# Side-chain changes in a minibinder against a Fusobacterium phage portal protein

The surface covered by the binder consisted mostly of helices, with short stretches of strand, and presented a mixture of hydrophobic, polar and charged side chains. It belonged to a phage portal protein from Fusobacterium, of which the sequence used may represent a single domain.

Target sequence: MSLTTFLKGNAKTIGVIEYAPSDRFLDEEGKPAKFKIRAISGKLDAQLRAQSQIKDLKSGAIDFDTNKYMALLMTTCISEPDLRNAELQDSYEVKNEVDLLEVMFTAGEYQRLLMKVQEVNGFTETYQEKVKQAKN

The binder was a helical miniprotein of 77 residues.

Starting sequence: SSEIVKKAIEKLRNLQKKKKGKISAKLLFLAMSRVKETAFQVNKLIEEEKLSVKQGKKFMALVMEEVLEEELEKLLQ

Here is the predicted structure of the unmutated complex.
Amino acid sequence: MSLTTFLKGNAKTIGVIEYAPSDRFLDEEGKPAKFKIRAISGKLDAQLRAQSQIKDLKSGAIDFDTNKYMALLMTTCISEPDLRNAELQDSYEVKNEVDLLEVMFTAGEYQRLLMKVQEVNGFTETYQEKVKQAKN
Amino acid sequence: SSEIVKKAIEKLRNLQKKKKGKISAKLLFLAMSRVKETAFQVNKLIEEEKLSVKQGKKFMALVMEEVLEEELEKLLQ
């Protein structure tokens, strides 16, 4: 097997998936509206994790803000709708995309949307398989 | 639970000691972040009664093995 197989030009593009997080939002045809969710690169994922550091200035210890990372991952991976749209944010009386997702959805819908975002980024078979193995 | 997370982080720190400077602080942080992310998901599954505590520990062990393998592969690239 030659290195030609792995050249960027010969690799299939990881696509965008569509997912309807809630029946409360209907499209023009009366069907549950779909979000478009994309995968991010390992480089971008590392940047989101780095942005989620908590540094204790007194001890110098470094910790990870899991909730902040999850919010950054969701808002970065959701390409449609435009969560940064001012009219959309204003309709929910929020000023940023993180707060927007937290108020648009019930707790269960939010959690399932987060899981779909993780699935798109390559955790789908891993989480499902590991849950199955943990129950054995 | 917080005990599962503490054990996972301790294992990562012990790996860093065994490799003595071959695992960068950046890579250790990224591995720790994946461990904490996994623990967050396990705790949610336990709270929703989709996993028992025993099953959650098994889930953590499976993911931690994968996380350590993946971080070591990044060192080789």

All structures and outcomes described here were computed predictions, and none was measured at the bench. Each round made one mutation in the parent sequence, meaning the best design up to that point, and was judged against it. The starting design could not be placed on the target with confidence.

## 1. Serine 33 to asparagine

The first mutation put a larger amide in place of Ser33, in the binder's second helix, whose contacts were unknown. The variant came out behind in the prediction. Its placement was also uncertain, so no contact explained the result.

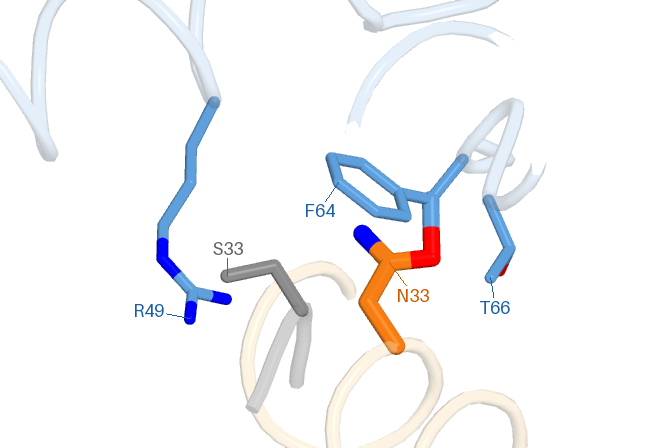
Serine 33 to asparagine, with the old side chain in gray, the new one in orange and target Arg49, Phe64 and Thr66 in blue. Here and below, any dashes link polar atoms that lie close in one sampled model; the description keeps to bonds found in a majority of the models.

## 2. Glutamine 55 to glutamate

Binder Gln55, in the third helix, had no assignable partner and was exchanged for its acidic counterpart. The modelled interface deteriorated. The two side chains have similar shapes, so charge may have mattered, but there was no reliable pose to show how.

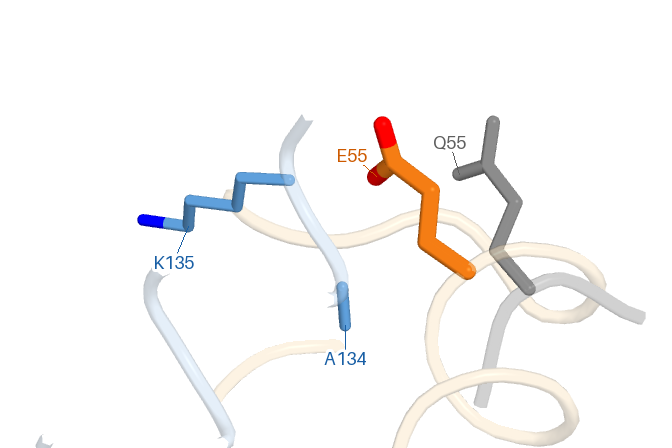
Glutamine 55 to glutamate near target Ala134 and Lys135, with the old binder superimposed on the new pose.

## 3. Lysine 36 to asparagine

A short, neutral amide replaced the long, positive side chain of Lys36, in the binder's second helix, whose partners were unresolved. This design fell behind the parent sequence in the prediction. It too lacked a dependable position on the target.

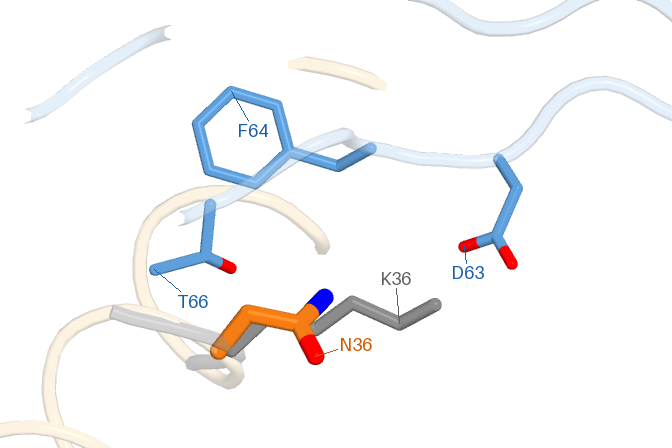
Lysine 36 to asparagine, shown with target Asp63, Phe64 and Thr66.

## 4. Arginine 34 to tyrosine

Binder Arg34, also in the second helix and without defined contacts, traded its charge for an aromatic ring. The modelled interface deteriorated, and the docking remained too doubtful to suggest why.

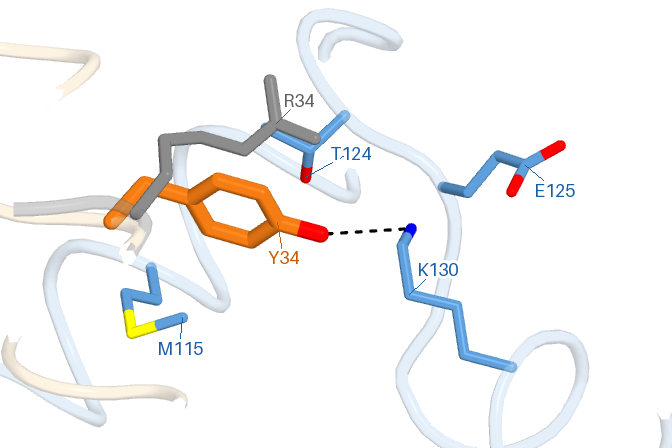
Arginine 34 to tyrosine near target Met115, Thr124, Glu125 and Lys130, with the old binder overlaid on the new pose.

## 5. Phenylalanine 59 to isoleucine

In the binder's third helix, Phe59 gave way to a smaller, branched hydrophobic residue. What the ring touched could not be established. The variant came out behind in the prediction, with no trustworthy contacts to interpret.

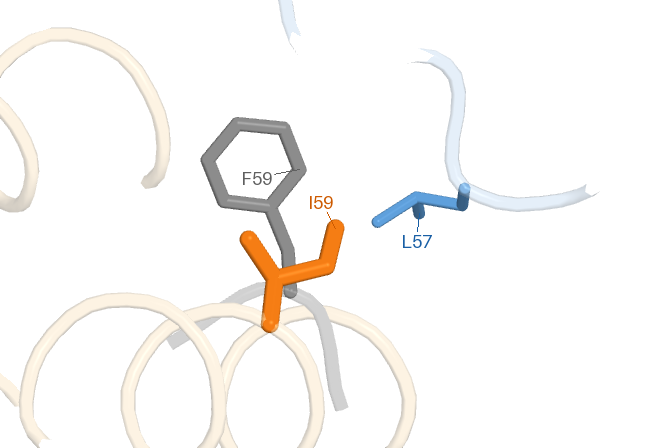
Phenylalanine 59 to isoleucine beside target Leu57, with the old binder aligned to the new pose.

## 6. Lysine 36 to methionine

Methionine kept much of the length and flexibility of binder Lys36, still without known partners, while removing its charge. The modelled interface deteriorated. No settled arrangement of the two chains emerged.

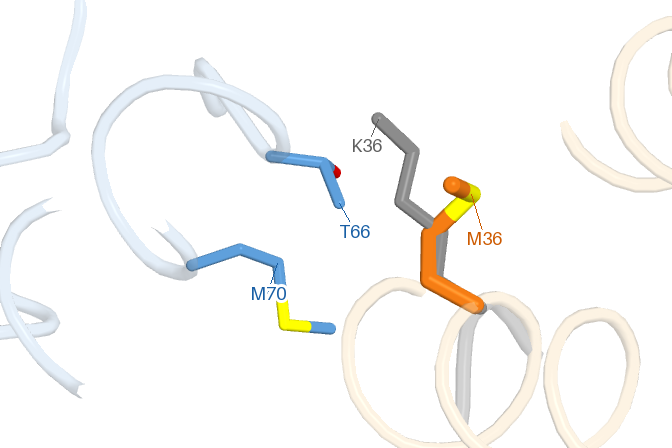
Lysine 36 to methionine near target Thr66 and Met70, with the old binder superimposed on the new pose.

## 7. Lysine 36 to leucine

The same lysine was replaced by a shorter, branched hydrocarbon side chain. Leucine came out behind in the prediction, and the binder's location stayed uncertain. The starting design remained the parent sequence.

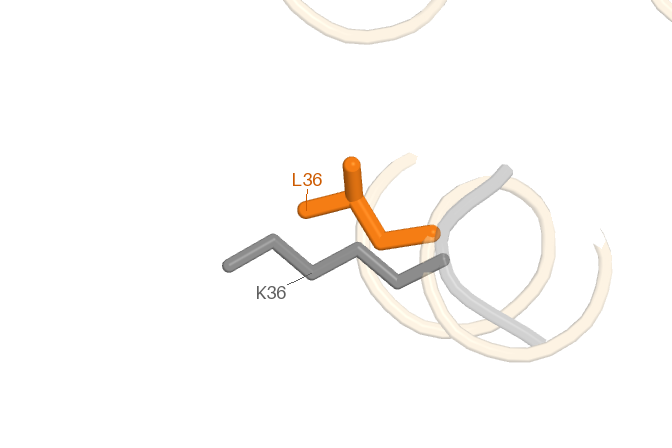
Lysine 36 to leucine, with the old binder overlaid on the new pose and no target residue near enough to draw.

## 8. Glutamine 41 to glutamate

This mutation placed a negative charge at Gln41, in the binder's second helix, where contacts were likewise undefined. The modelled interface deteriorated. Neither version docked convincingly, which left the cause open.

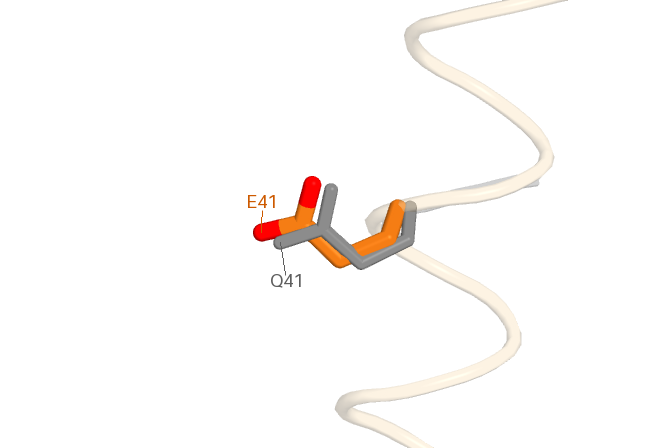
Glutamine 41 to glutamate, with the old binder aligned to the new pose and no target residue within drawing range.

## 9. Glutamate 37 to isoleucine

Binder Glu37, an acidic residue of the second helix with no established partners, became a branched hydrophobic one. The modelled interface improved, and the mutation entered the parent sequence.

The binder now took up a well-defined position, with Ile37 resting against target Arg49, Phe64 and Tyr69. Aromatic rings and the aliphatic stem of an arginine offer a largely nonpolar surface. Isoleucine probably suited it because burying a carboxylate there would mean stripping away its water, a cost that even a nearby positive charge might not repay.

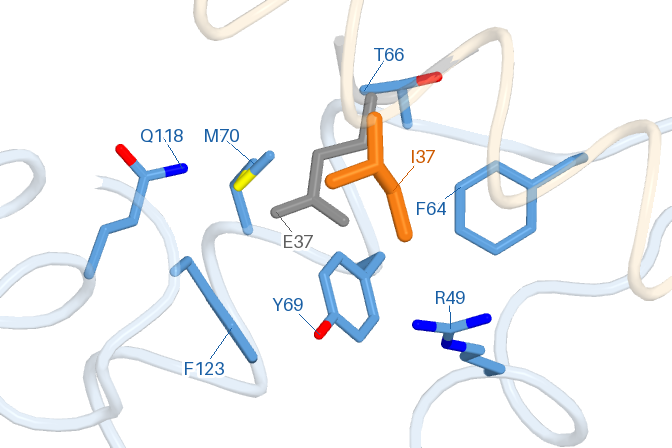
Glutamate 37 to isoleucine among target residues including Arg49, Phe64, Tyr69 and Met70.

## 10. Methionine 32 to asparagine

Met32, in the binder's second helix, lay against the target strand residues Ile62 and Asp63. With asparagine in its place, the design came out behind in the prediction. The binder could no longer be positioned reliably, suggesting that the long nonpolar side chain had helped to seat it on the strand.

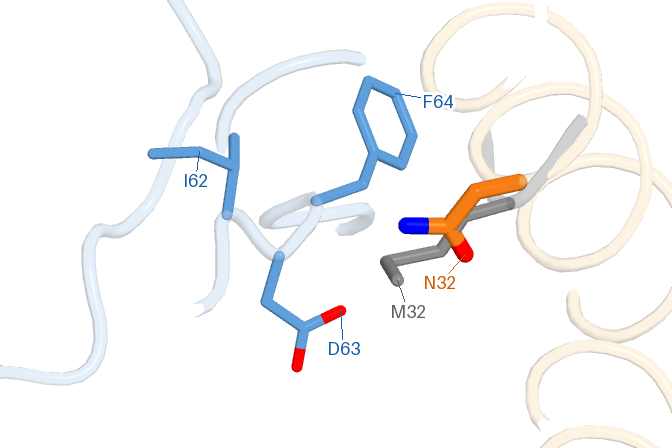
Methionine 32 to asparagine beside target Ile62, Asp63 and Phe64.

## 11. Lysine 44 to glutamine

Binder Lys44, farther along the second helix, formed a hydrogen bond with target Gln111 before its exchange for a neutral amide. The variant came out ahead in the prediction and became the parent sequence.

Gln44 lay against target Met115 and hydrogen-bonded to Gln118, while binder Glu48 took up a hydrogen bond with target Gln111. The gain plausibly came from a closer fit along this target helix that still left Gln111 with a partner.

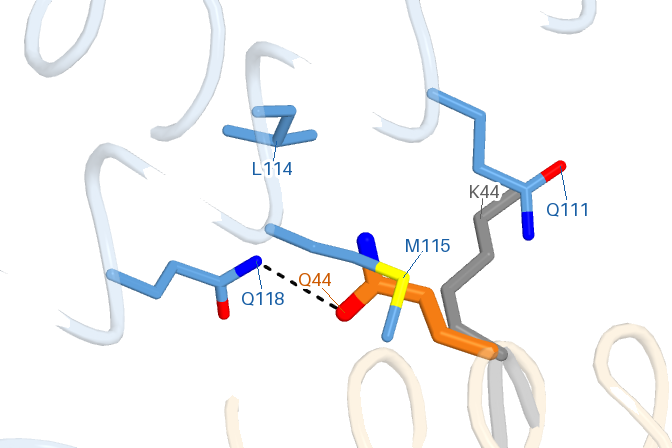
Lysine 44 to glutamine, shown with target Gln111, Leu114, Met115 and Gln118.

## 12. Glutamate 48 to lysine

This round reversed the charge of Glu48, near the end of the binder's second helix, which hydrogen-bonded to target Gln111 and touched Met115. The modelled interface improved greatly, and the mutation was carried forward.

Lys48 kept the contact with Met115 and formed a salt bridge with target Glu119. Nearby, binder Leu45 met target Tyr127, and binder Glu49 gained packing against target Val131 and a salt bridge with Lys135. Turning a likely repulsion from Glu119 into an attraction may have let this whole end of the helix settle onto the target.

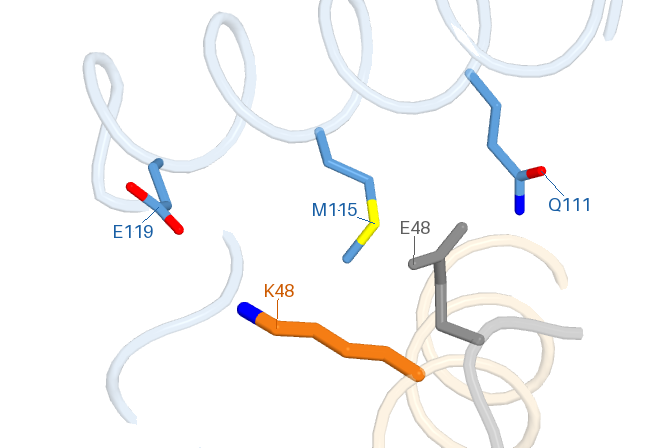
Glutamate 48 to lysine near target Gln111, Met115 and Glu119.

## 13. Methionine 32 to lysine

Binder Met32, still in contact with target Ile62 and Asp63, was changed to a similarly flexible but positive residue. The design came out far behind in the prediction.

Lys32 hydrogen-bonded to the backbone of Ile62, but the packing was gone and no salt bridge to Asp63 appeared. Binder Phe29 also lost target Ala50, and binder Glu49 lost target Val131 and Lys135. Together with the asparagine result, this suggested that position 32 needed nonpolar bulk, and that disturbing it could affect distant contacts.

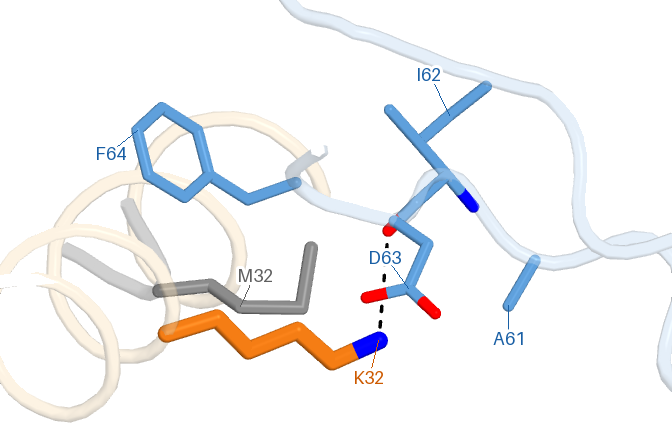
Methionine 32 to lysine beside target Ala61, Ile62, Asp63 and Phe64.

## 14. Phenylalanine 29 to tyrosine

A hydroxyl was added to Phe29, in the binder's second helix, whose ring sat among target Arg49, Ala50, Gln53, Ile62 and Phe64. The variant finished about level in the prediction, so phenylalanine was retained.

Tyr29 hydrogen-bonded to the backbone of Arg49 and Gln53, and its packing took in Asp63 but no longer Ala50. The backbone of binder Leu30 also gained a hydrogen bond with target Arg49. The new bonds may simply have offset the cost of removing polar groups from water.

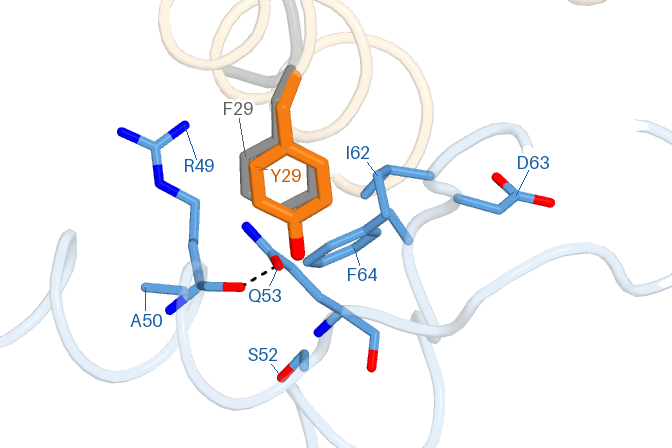
Phenylalanine 29 to tyrosine among target residues including Arg49, Ala50, Gln53, Ile62 and Phe64.

## 15. Lysine 36 to phenylalanine

In the current parent sequence, binder Lys36 formed a salt bridge with target Asp63 and leaned on Phe64. When phenylalanine replaced it, the modelled interface deteriorated sharply.

The ring still touched Phe64 but offered Asp63 no polar partner. Binder Glu49 lost target Val131 and Lys135, and binder Leu62 lost target Lys130, although the backbone of binder Lys50 gained a hydrogen bond to Lys135. Losing the link to Asp63 probably shifted the binder on the target.

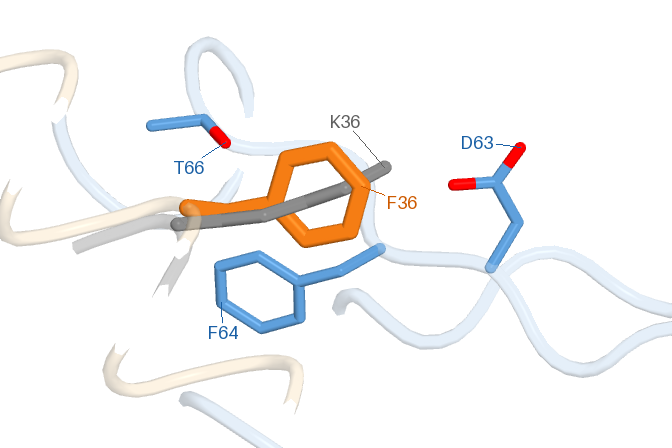
Lysine 36 to phenylalanine, shown with target Asp63, Phe64 and Thr66.

## 16. Lysine 36 to tyrosine

Binder Lys36, paired with target Asp63 and resting on Phe64, was replaced by a ring bearing a hydroxyl. The design came out roughly even in the prediction, and lysine stayed.

Tyr36 touched Phe64 and hydrogen-bonded to Asp63. Since only the hydroxyl distinguishes tyrosine from phenylalanine, a donor able to reach Asp63 appeared to matter more than a positive charge. The earlier variants fitted this reading, although their poses were uncertain: methionine and leucine have no side-chain donor, and asparagine may have been too short.

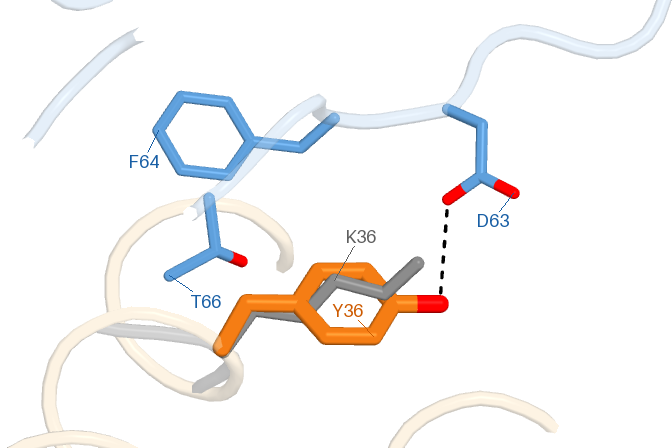
Lysine 36 to tyrosine near target Asp63, Phe64 and Thr66.

## The best design and what the predictions favored

The best design was that of round 12, combining glutamate 37 to isoleucine, lysine 44 to glutamine and glutamate 48 to lysine. It came out far ahead of the start in the prediction, with a confidently modelled interface.

Final sequence: SSEIVKKAIEKLRNLQKKKKGKISAKLLFLAMSRVKITAFQVNQLIEKEKLSVKQGKKFMALVMEEVLEEELEKLLQ

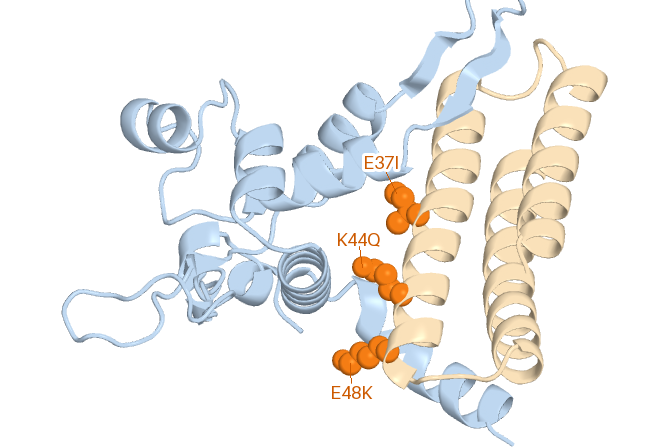
The whole final complex, with the target in pale blue, the binder in pale orange and the side chains that differ from the start as orange spheres.

The binder's second helix carried most of the interface. Against the target patch formed by Arg49, Ile62, Phe64 and Tyr69, the predictions favored nonpolar side chains at binder positions 32 and 37 and accepted either phenylalanine or tyrosine at 29. Around that patch they favored matched polar groups: a long hydrogen-bond donor at 36 for target Asp63, an amide at 44 for target Gln118, and a positive charge at 48 for target Glu119.

Other contacts were present in the final model but were not varied once the pose was defined. Binder Phe40 covered target Thr66, Met70 and Leu114, and binder Gln41 hydrogen-bonded to target Gln118 and Tyr127. In the binder's third helix, Gln55, Phe59, Leu62 and Val63 lined the target helix running from Tyr127 to Lys135.

The predictions disfavored glutamate at binder positions 37 and 48, asparagine or lysine at 32, and a side chain at 36 unable to bond with Asp63. On weaker evidence, from designs without a reliable pose, they also disfavored glutamate at 41 or 55, asparagine at 33, tyrosine at 34 and isoleucine at 59.